Single-residue and combined substitutions in a nanobody against ribosomal protein S23

The surface that the binder covers is a largely helical face of the target, 30S ribosomal protein S23 from Clostridia. It combines a nonpolar patch, several basic side chains, exposed aromatic rings and an acidic residue. The binder is a nanobody, a single antibody domain that makes contact through three variable loops (CDR1 to CDR3) and part of its framework. All structures and all effects on binding reported here are computed predictions, not laboratory measurements. Residues are numbered sequentially along each chain as shown.

Target sequence: MYKNYSDLQVWQKAHELVKDIYAINFKFKYDEKYALHSQLRRAVISVPANIAEGVARQHNKEFVQFLFIAKGSLSETSYYLQFCYEQKYISKDDFEKLHDKCDHIDRMLGSLISKIKADF

Starting binder sequence: QVQLQESGGGLVQAGGSLRLSCAASGRISSILAMGWYRQAPGKERELVATIILGGVIIYADSVRGRFTIARDNAKNTVYLQMNSLNPEDTAVYYCNAILRDRRTGRPYDYWGQGTQVTVSS

Predicted complex (target, then binder):
Amino acid sequence: MYKNYSDLQVWQKAHELVKDIYAINFKFKYDEKYALHSQLRRAVISVPANIAEGVARQHNKEFVQFLFIAKGSLSETSYYLQFCYEQKYISKDDFEKLHDKCDHIDRMLGSLISKIKADF
Amino acid sequence: QVQLQESGGGLVQAGGSLRLSCAASGRISSILAMGWYRQAPGKERELVATIILGGVIIYADSVRGRFTIARDNAKNTVYLQMNSLNPEDTAVYYCNAILRDRRTGRPYDYWGQGTQVTVSS
Repeated sequence: MYKNYSDLQVWQKAHELVKDIYAINFKFKYDEKYALHSQLRRAVISVPANIAEGVARQHNKEFVQFLFIAKGSLSETSYYLQFCYEQKYISKDDFEKLHDKCDHIDRMLGSLISKIKADF
Repeated sequence: QVQLQESGGGLVQAGGSLRLSCAASGRISSILAMGWYRQAPGKERELVATIILGGVIIYADSVRGRFTIARDNAKNTVYLQMNSLNPEDTAVYYCNAILRDRRTGRPYDYWGQGTQVTVSS
């Protein structure tokens, strides 16, 4: 049976994180086209995108591979959020909320990977 | 390589409307996001509207209710309908697309050259 990625809770949570990060009013000081903000947006949007790609693949090994790529994008997102916080581009409250969401999604990805590998 | 071509900019009086379009051409693979940013003189480039994976539309608060973004997937084209324009909307509007390499999962940004929108009072 073909899975729909929008039915996955981990995808739903990753999608929410994308919306949250796009909604944040970052206090960047410099006009840099390839600044941290652009890198953060690219990283976070890749998380649900790679989950969706993995769901569309025929083989469970490919599904797992794209879930690991999503975990990498999520790690990148978490790093950029921490750096934005250290540079005072986001508030402590915003950083803690978003970082906790990253941690939750990472645990959900790990659980999903484990479930898929159990069928190997 | 991907290229983005904007059109539809120009001069318009306050209260008026404009419709921007941006067509993507070249090796178009997986589009994660496609939309519009703008930059007024002396200001940072800011998001205006984008359509991301899943068809979700994100608007900046300053344009919500006045601007509408739509995508024609068959033409790899995104449109921005701008209504109730005011002088604060004056900026260069840039098309942006984030594409993903389906083999590696890596995202890449592409930017148009920009189109000027000027709203006179």

In the starting model, binder L32 (CDR1), I52 and L53 (CDR2) and I98 (CDR3) cover the target's nonpolar patch at I45, P48 and A49. Binder T50 and I58 contact target Y22, and V56 reaches H15 and K19. In CDR3, R100 and R102 pair with target E53, while D109 pairs with target R42. This design is the first current lead.

Candidate 1. The substitution is D109I, in CDR3. D109 lies against target R42 and forms a salt bridge with it. Entry for D109I: a severely impaired binder, by prediction. The current lead stays. The model gives no reliable placement for I109, so no new contacts can be described. The likely reason is charge: isoleucine cannot pair with an arginine.

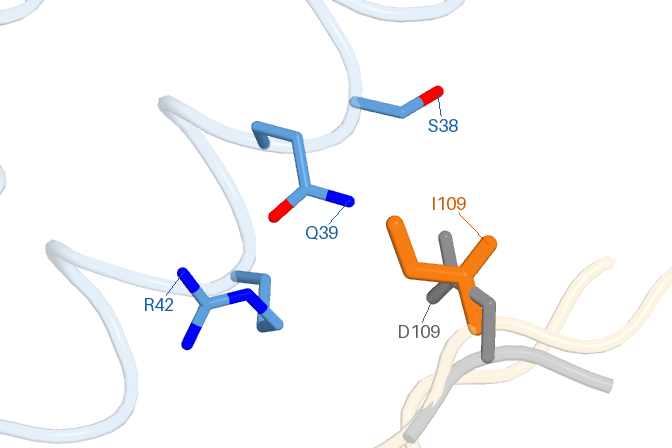
D109I at target S38, Q39 and R42, with the old side chain in gray, the new one in orange and the target's residues in blue. In every panel, a dashed line is a polar contact in that particular model; some don't hold up in repeat predictions, and the text doesn't count them.

Candidate 2. The substitution is T50Y, in CDR2, where T50 touches target Y22. Model output for T50Y: impaired binding to the target. The current lead is retained. Y50 now contacts target I45 instead of Y22. The larger aromatic side chain probably disturbs a site that a small residue fits, although the contacts alone do not prove it.

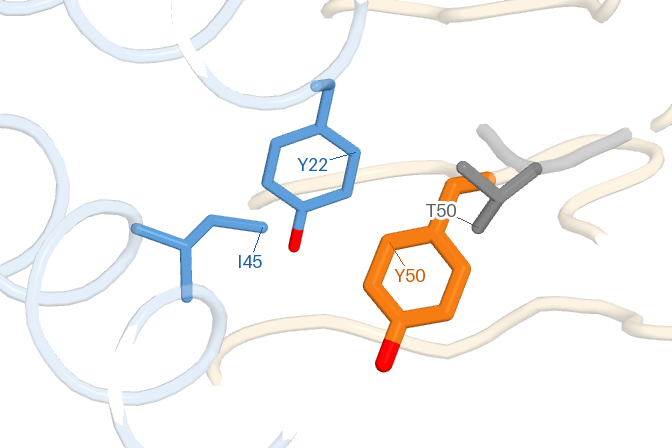
T50Y in CDR2, shown with target Y22 and I45.

Candidate 3. Three substitutions are combined: L53K and I58T in CDR2, and D109T in CDR3. L53 covers target P48 and A49, I58 touches Y22, and D109 pairs with R42. Under L53K + I58T + D109T, the predicted interface becomes much weaker, and the current lead stands. None of the three new residues has a dependable position. Loss of the D109 charge may contribute, but the three effects cannot be separated.

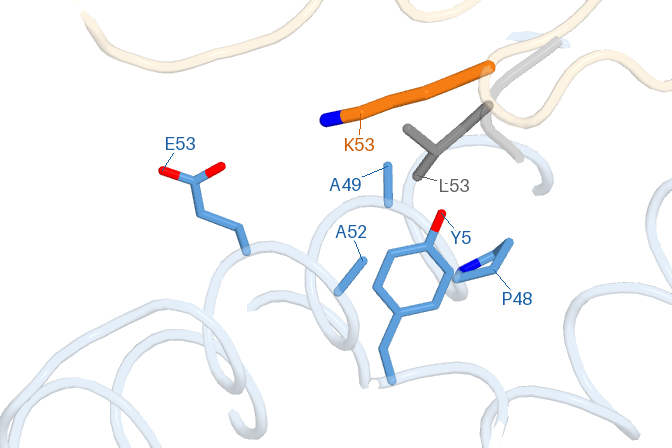
L53K, shown with target Y5, P48, A49, A52 and E53.

Candidate 4. The substitution is I52R, in CDR2, where I52 rests on target I45. A look at I52R returns a predicted call of strongly reduced binding. The design is not carried forward. R52 has no trustworthy placement in the model. A plausible reason is polarity, since a charged side chain replaces a nonpolar one facing a nonpolar residue.

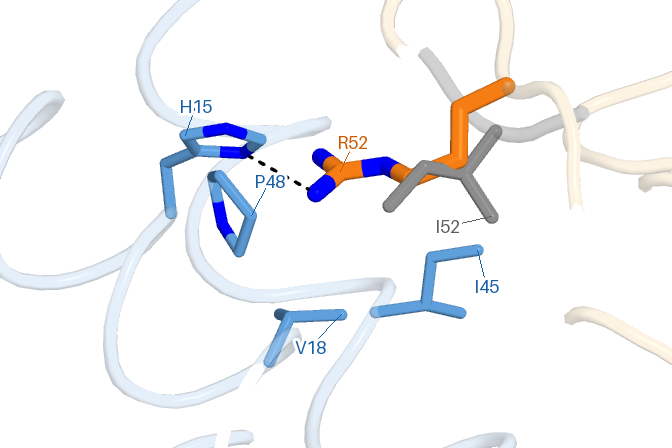
I52R, shown with target H15, V18, I45 and P48.

Candidate 5. The substitution is Y108S, in CDR3. Y108 makes only marginal contact with target R42. The Y108S variant, set against the current lead, is predicted to be an equivalent binder, and the lead is unchanged. S108 keeps the same marginal contact. The tyrosine ring apparently contributes little here, which would explain why its removal costs little.

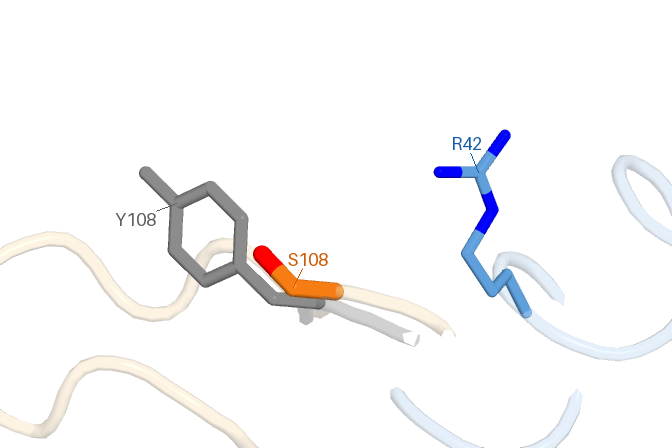
Y108S in CDR3, shown with target R42.

Candidate 6. The substitution is I58P, in CDR2, where I58 lies against target Y22. Against the current lead, I58P likely ties on binding, so the lead remains as it was. P58 still contacts Y22. Both side chains are nonpolar, which probably suffices for this contact with the aromatic residue.

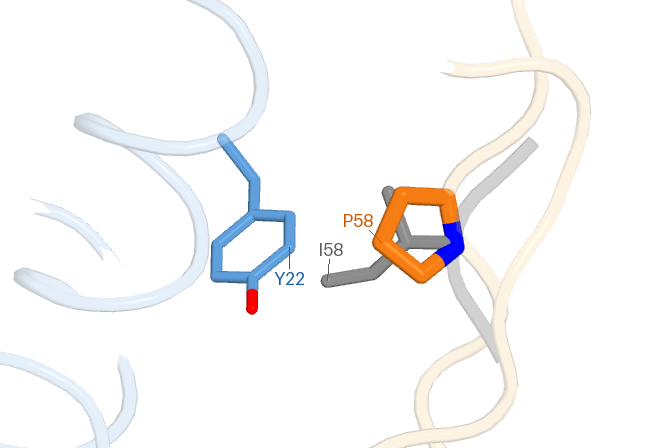
I58P in CDR2, shown with target Y22.

Candidate 7. The substitutions are L53H in CDR2 and R102Y + T104V in CDR3. L53 covers target P48 and A49; R102 pairs with E53 but sits near the like-charged R57; T104 grazes I69. Entry for this combination: an equivalent binder, by prediction, and not carried forward. H53 keeps P48 and A49, adds I45 and W11, and hydrogen-bonds to W11. Y102 and V104 hold no steady target contact, and R100 loses its salt bridge with E53. The gains around H53 may offset the lost charge pairing.

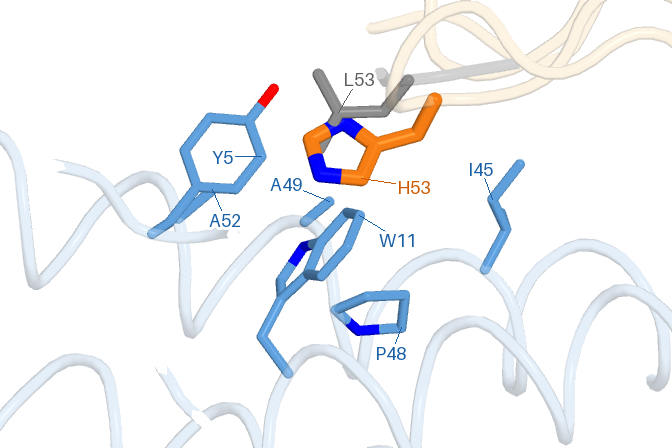
L53H, shown with target Y5, W11, I45, P48, A49 and A52.

Candidate 8. The substitutions are L32I in CDR1, I52L in CDR2 and T104L in CDR3. L32 covers target I45 and A49, I52 rests on I45, and T104 grazes I69. Model output for L32I + I52L + T104L: severely impaired binding to the target. The current lead stays. No reliable pose emerges for the new residues. All three are nonpolar, and the available contacts do not explain so large a loss.

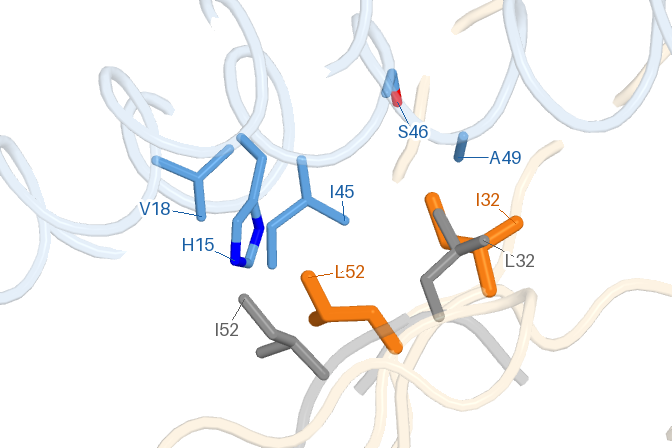
I52L and L32I, shown with target H15, V18, I45, S46 and A49.

Candidate 9. The substitutions are L32W in CDR1 and R100Y + D109N in CDR3. L32 covers target I45 and A49, R100 contacts and pairs with E53, and D109 pairs with R42. Under this combination, the interface is expected to become far weaker, and the lead is kept. The new side chains cannot be placed with confidence. Two charged partners are removed at once, a plausible cause, though the share of each substitution is unknown.

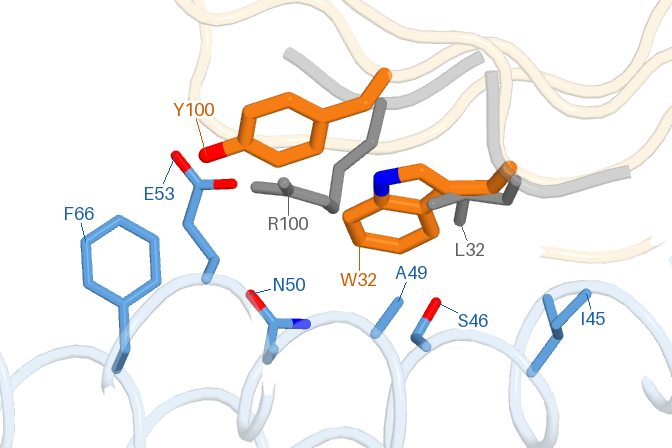
L32W and R100Y, shown with target I45, S46, A49, N50, E53 and F66.

Candidate 10. The substitutions are L32M in CDR1, I52L in CDR2 and D109A in CDR3. L32 and I52 both meet target I45, L32 also covers A49, and D109 pairs with R42. For L32M + I52L + D109A, the predicted call is a large reduction in binding. The current lead survives. The model offers no dependable contacts for the replacements. Alanine cannot supply the charge of D109, which may matter, but the combination does not isolate it.

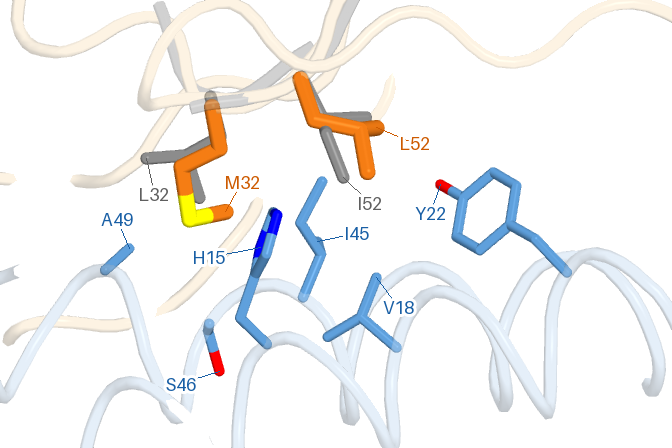
I52L and L32M, shown with target H15, V18, Y22, I45, S46 and A49.

Candidate 11. The substitution is V56T, in CDR2, where V56 lies against target H15 and K19. The V56T variant, set against the current lead, is predicted to be a stronger binder, and it becomes the new lead. T56 hydrogen-bonds to H15 and keeps its contact with K19. Elsewhere, N96 gains a hydrogen bond and D109 a salt bridge, both to target R41, while R102 loses its salt bridge with E53. The likely local reason is polarity: threonine can hydrogen-bond through its side chain, and valine cannot.

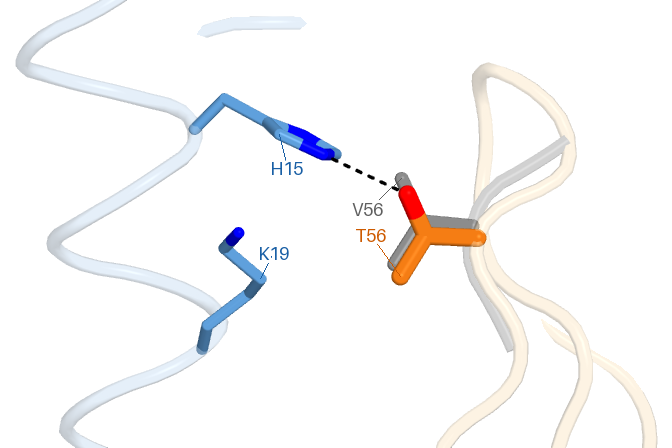
V56T in CDR2, shown with target H15 and K19.

Candidate 12. The substitutions are G54A in CDR2 and Y108Q + D109A in CDR3. G54 grazes target Y5 and Y108 grazes R42. In this lead, D109 hydrogen-bonds to S38 and pairs with R41. Against the current lead, G54A + Y108Q + D109A likely loses on binding by a wide margin, so the lead holds. The new residues have no reliable placement. Removing the acid at 109 is a plausible contributor, given its contacts, but is not isolated.

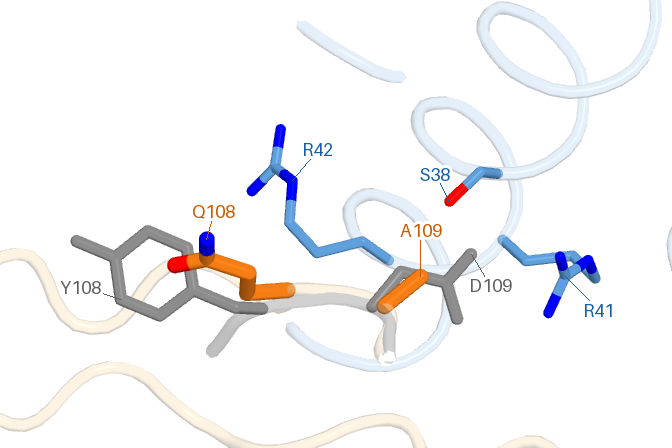
D109A and Y108Q, laid onto the earlier design's pose, with target S38, R41 and R42.

Candidate 13. The substitutions are L53M in CDR2 and N96Y + I98L in CDR3. L53 contacts target A49, N96 hydrogen-bonds to R41, and I98 spans R41, R42 and I45. Entry for this combination: an impaired binder, by prediction, and not adopted. M53 keeps A49, Y96 has no steady contact, and L98 retains only R42. R102 regains its salt bridge with E53, and D109 pairs with R42 instead of R41. The lost contacts at 96 and 98 may outweigh these gains.

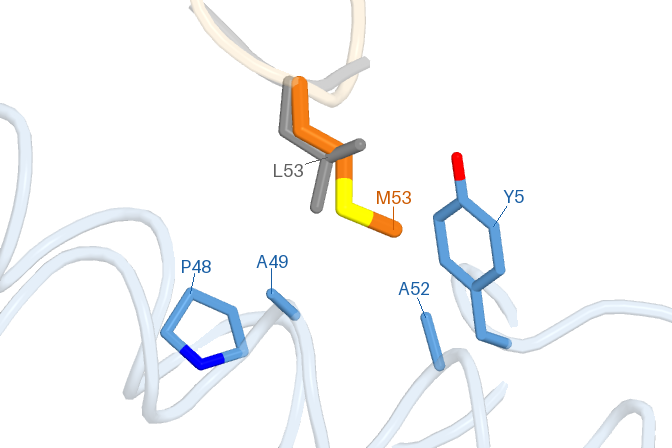
L53M, shown with target Y5, P48, A49 and A52.

Candidate 14. The substitution is R100M, in CDR3, where R100 hydrogen-bonds to target N50. Model output for R100M: improved binding to the target. This candidate replaces the lead. M100 contacts A49 and E53, while R102 now lies against E53, forms a salt bridge with it and makes a backbone hydrogen bond to R57. Methionine's nonpolar side chain probably suits A49, and R102 still supplies a positive charge for E53.

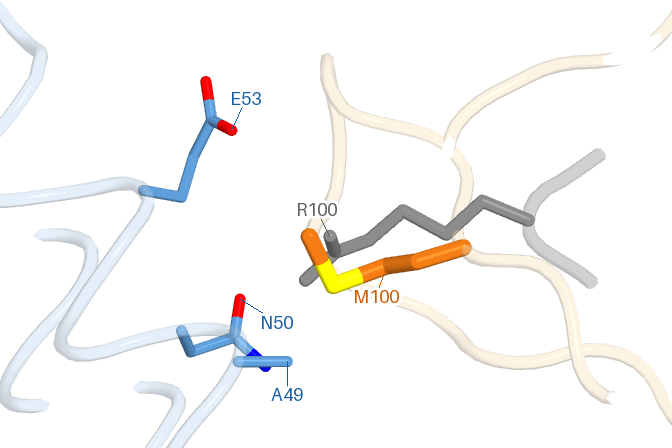
R100M in CDR3, shown with target A49, N50 and E53.

Candidate 15. The substitution is P107V, in CDR3, where P107 touches target R42. Under P107V, the interface is predicted to become neither stronger nor weaker, and the lead does not change. V107 keeps R42 and adds S46, while D109 loses its packing contact with R42. This exchange of small contacts may account for the even result.

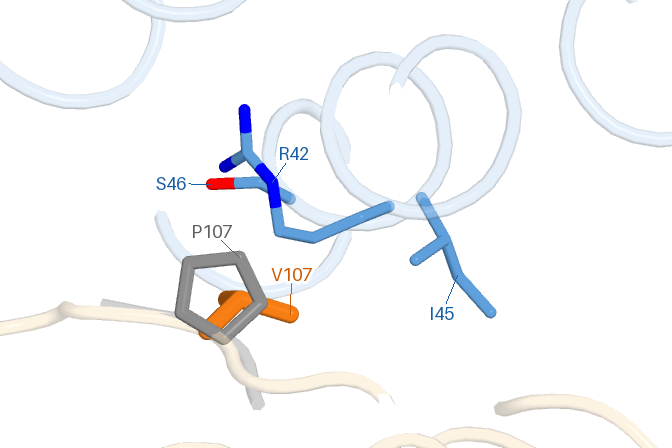
P107V in CDR3, shown with target R42, I45 and S46.

Candidate 16. The substitution is P107W, at the same CDR3 position and with the same old contact, target R42. A look at P107W gives a predicted call of greatly reduced binding. The current lead is kept. W107 has no dependable pose. Size is the likely problem, since the smaller valine is tolerated at this position.

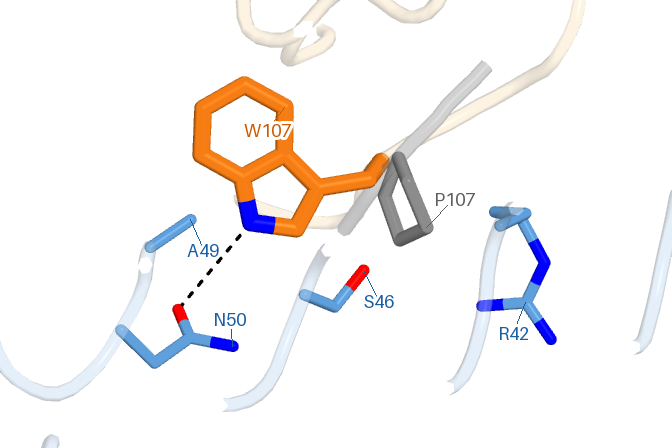
P107W, shown with target R42, S46, A49 and N50.

Candidate 17. The substitution is I52W, in CDR2, where I52 now contacts target H15 and I45. The I52W variant, set against the current lead, is predicted to be a much weaker binder, and it is set aside. No trustworthy contacts are available for W52. The bulk of tryptophan probably does not fit the space that isoleucine occupies.

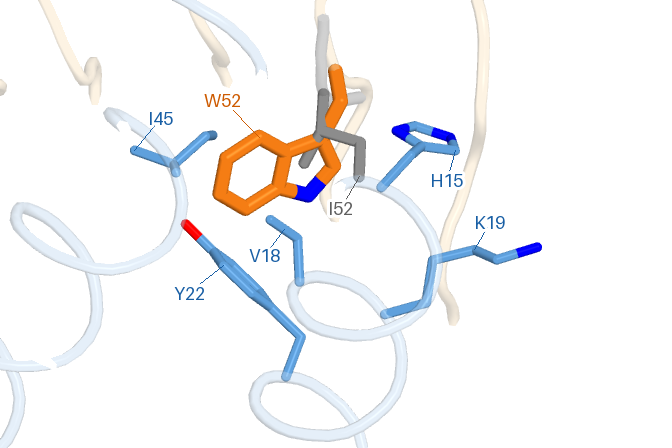
I52W, laid onto the earlier design's pose, with target H15, V18, K19, Y22 and I45.

Candidate 18. The substitutions are G55D in CDR2 and P107V + D109E in CDR3. G55 has no steady target contact, P107 touches target R42, and D109 hydrogen-bonds to S38, pairs with R41 and lies against R42. Against the current lead, G55D + P107V + D109E likely wins on binding, and it becomes the new lead. D55 still has no steady contact, V107 reaches R42 and S46, and E109 keeps both S38 and R41. Glutamate preserves the negative charge, which fits the retained salt bridge. P107V alone gives no predicted gain, so the improvement likely needs D109E, G55D or the combination; which one is unresolved.

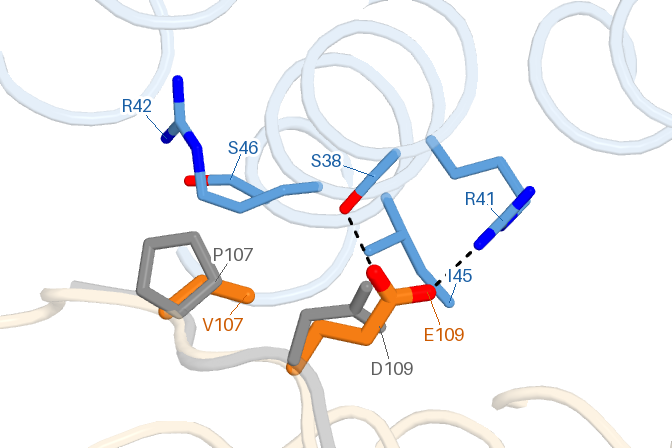
D109E and P107V, shown with target S38, R41, R42, I45 and S46.

The last lead is the best design overall. It carries V56T, G55D, R100M, P107V and D109E, and its predicted binding is far better than that of the starting design.

Final binder sequence: QVQLQESGGGLVQAGGSLRLSCAASGRISSILAMGWYRQAPGKERELVATIILGDTIIYADSVRGRFTIARDNAKNTVYLQMNSLNPEDTAVYYCNAILMDRRTGRVYEYWGQGTQVTVSS

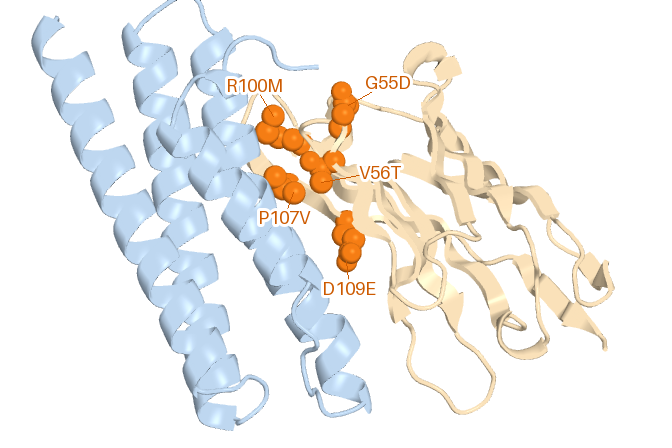
The whole final complex, with the target in pale blue, the binder in pale orange and the side chains that differ from the start as orange spheres.

The predictions favor a binder that matches three features of this target. The first is the nonpolar patch at I45, P48 and A49, covered by binder L32, I52, L53 and I98. Position 52 favors isoleucine: arginine and tryptophan each fail alone, and leucine appears only in failed combinations. Position 32 is best left as leucine, although its replacements were never tested alone. Position 53 is less strict, since histidine is tolerated in one combination.

The second is the basic pair R41 and R42, which calls for an acid at binder position 109. Aspartate and glutamate both serve, whereas every uncharged replacement accompanies a large predicted loss, with isoleucine the only one tested alone. Nearby, position 107 accepts proline or valine but not tryptophan.

The third is the edge of the site. At H15 and K19, a small polar threonine at position 56 is favored over valine. At Y22, position 50 favors threonine over tyrosine, and position 58 accepts isoleucine or proline. At E53, R102 supplies the positive charge in the final model, while a nonpolar methionine at 100 is favored beside A49. The main things to avoid are uncharged residues at 109, and charge or excess bulk at 52.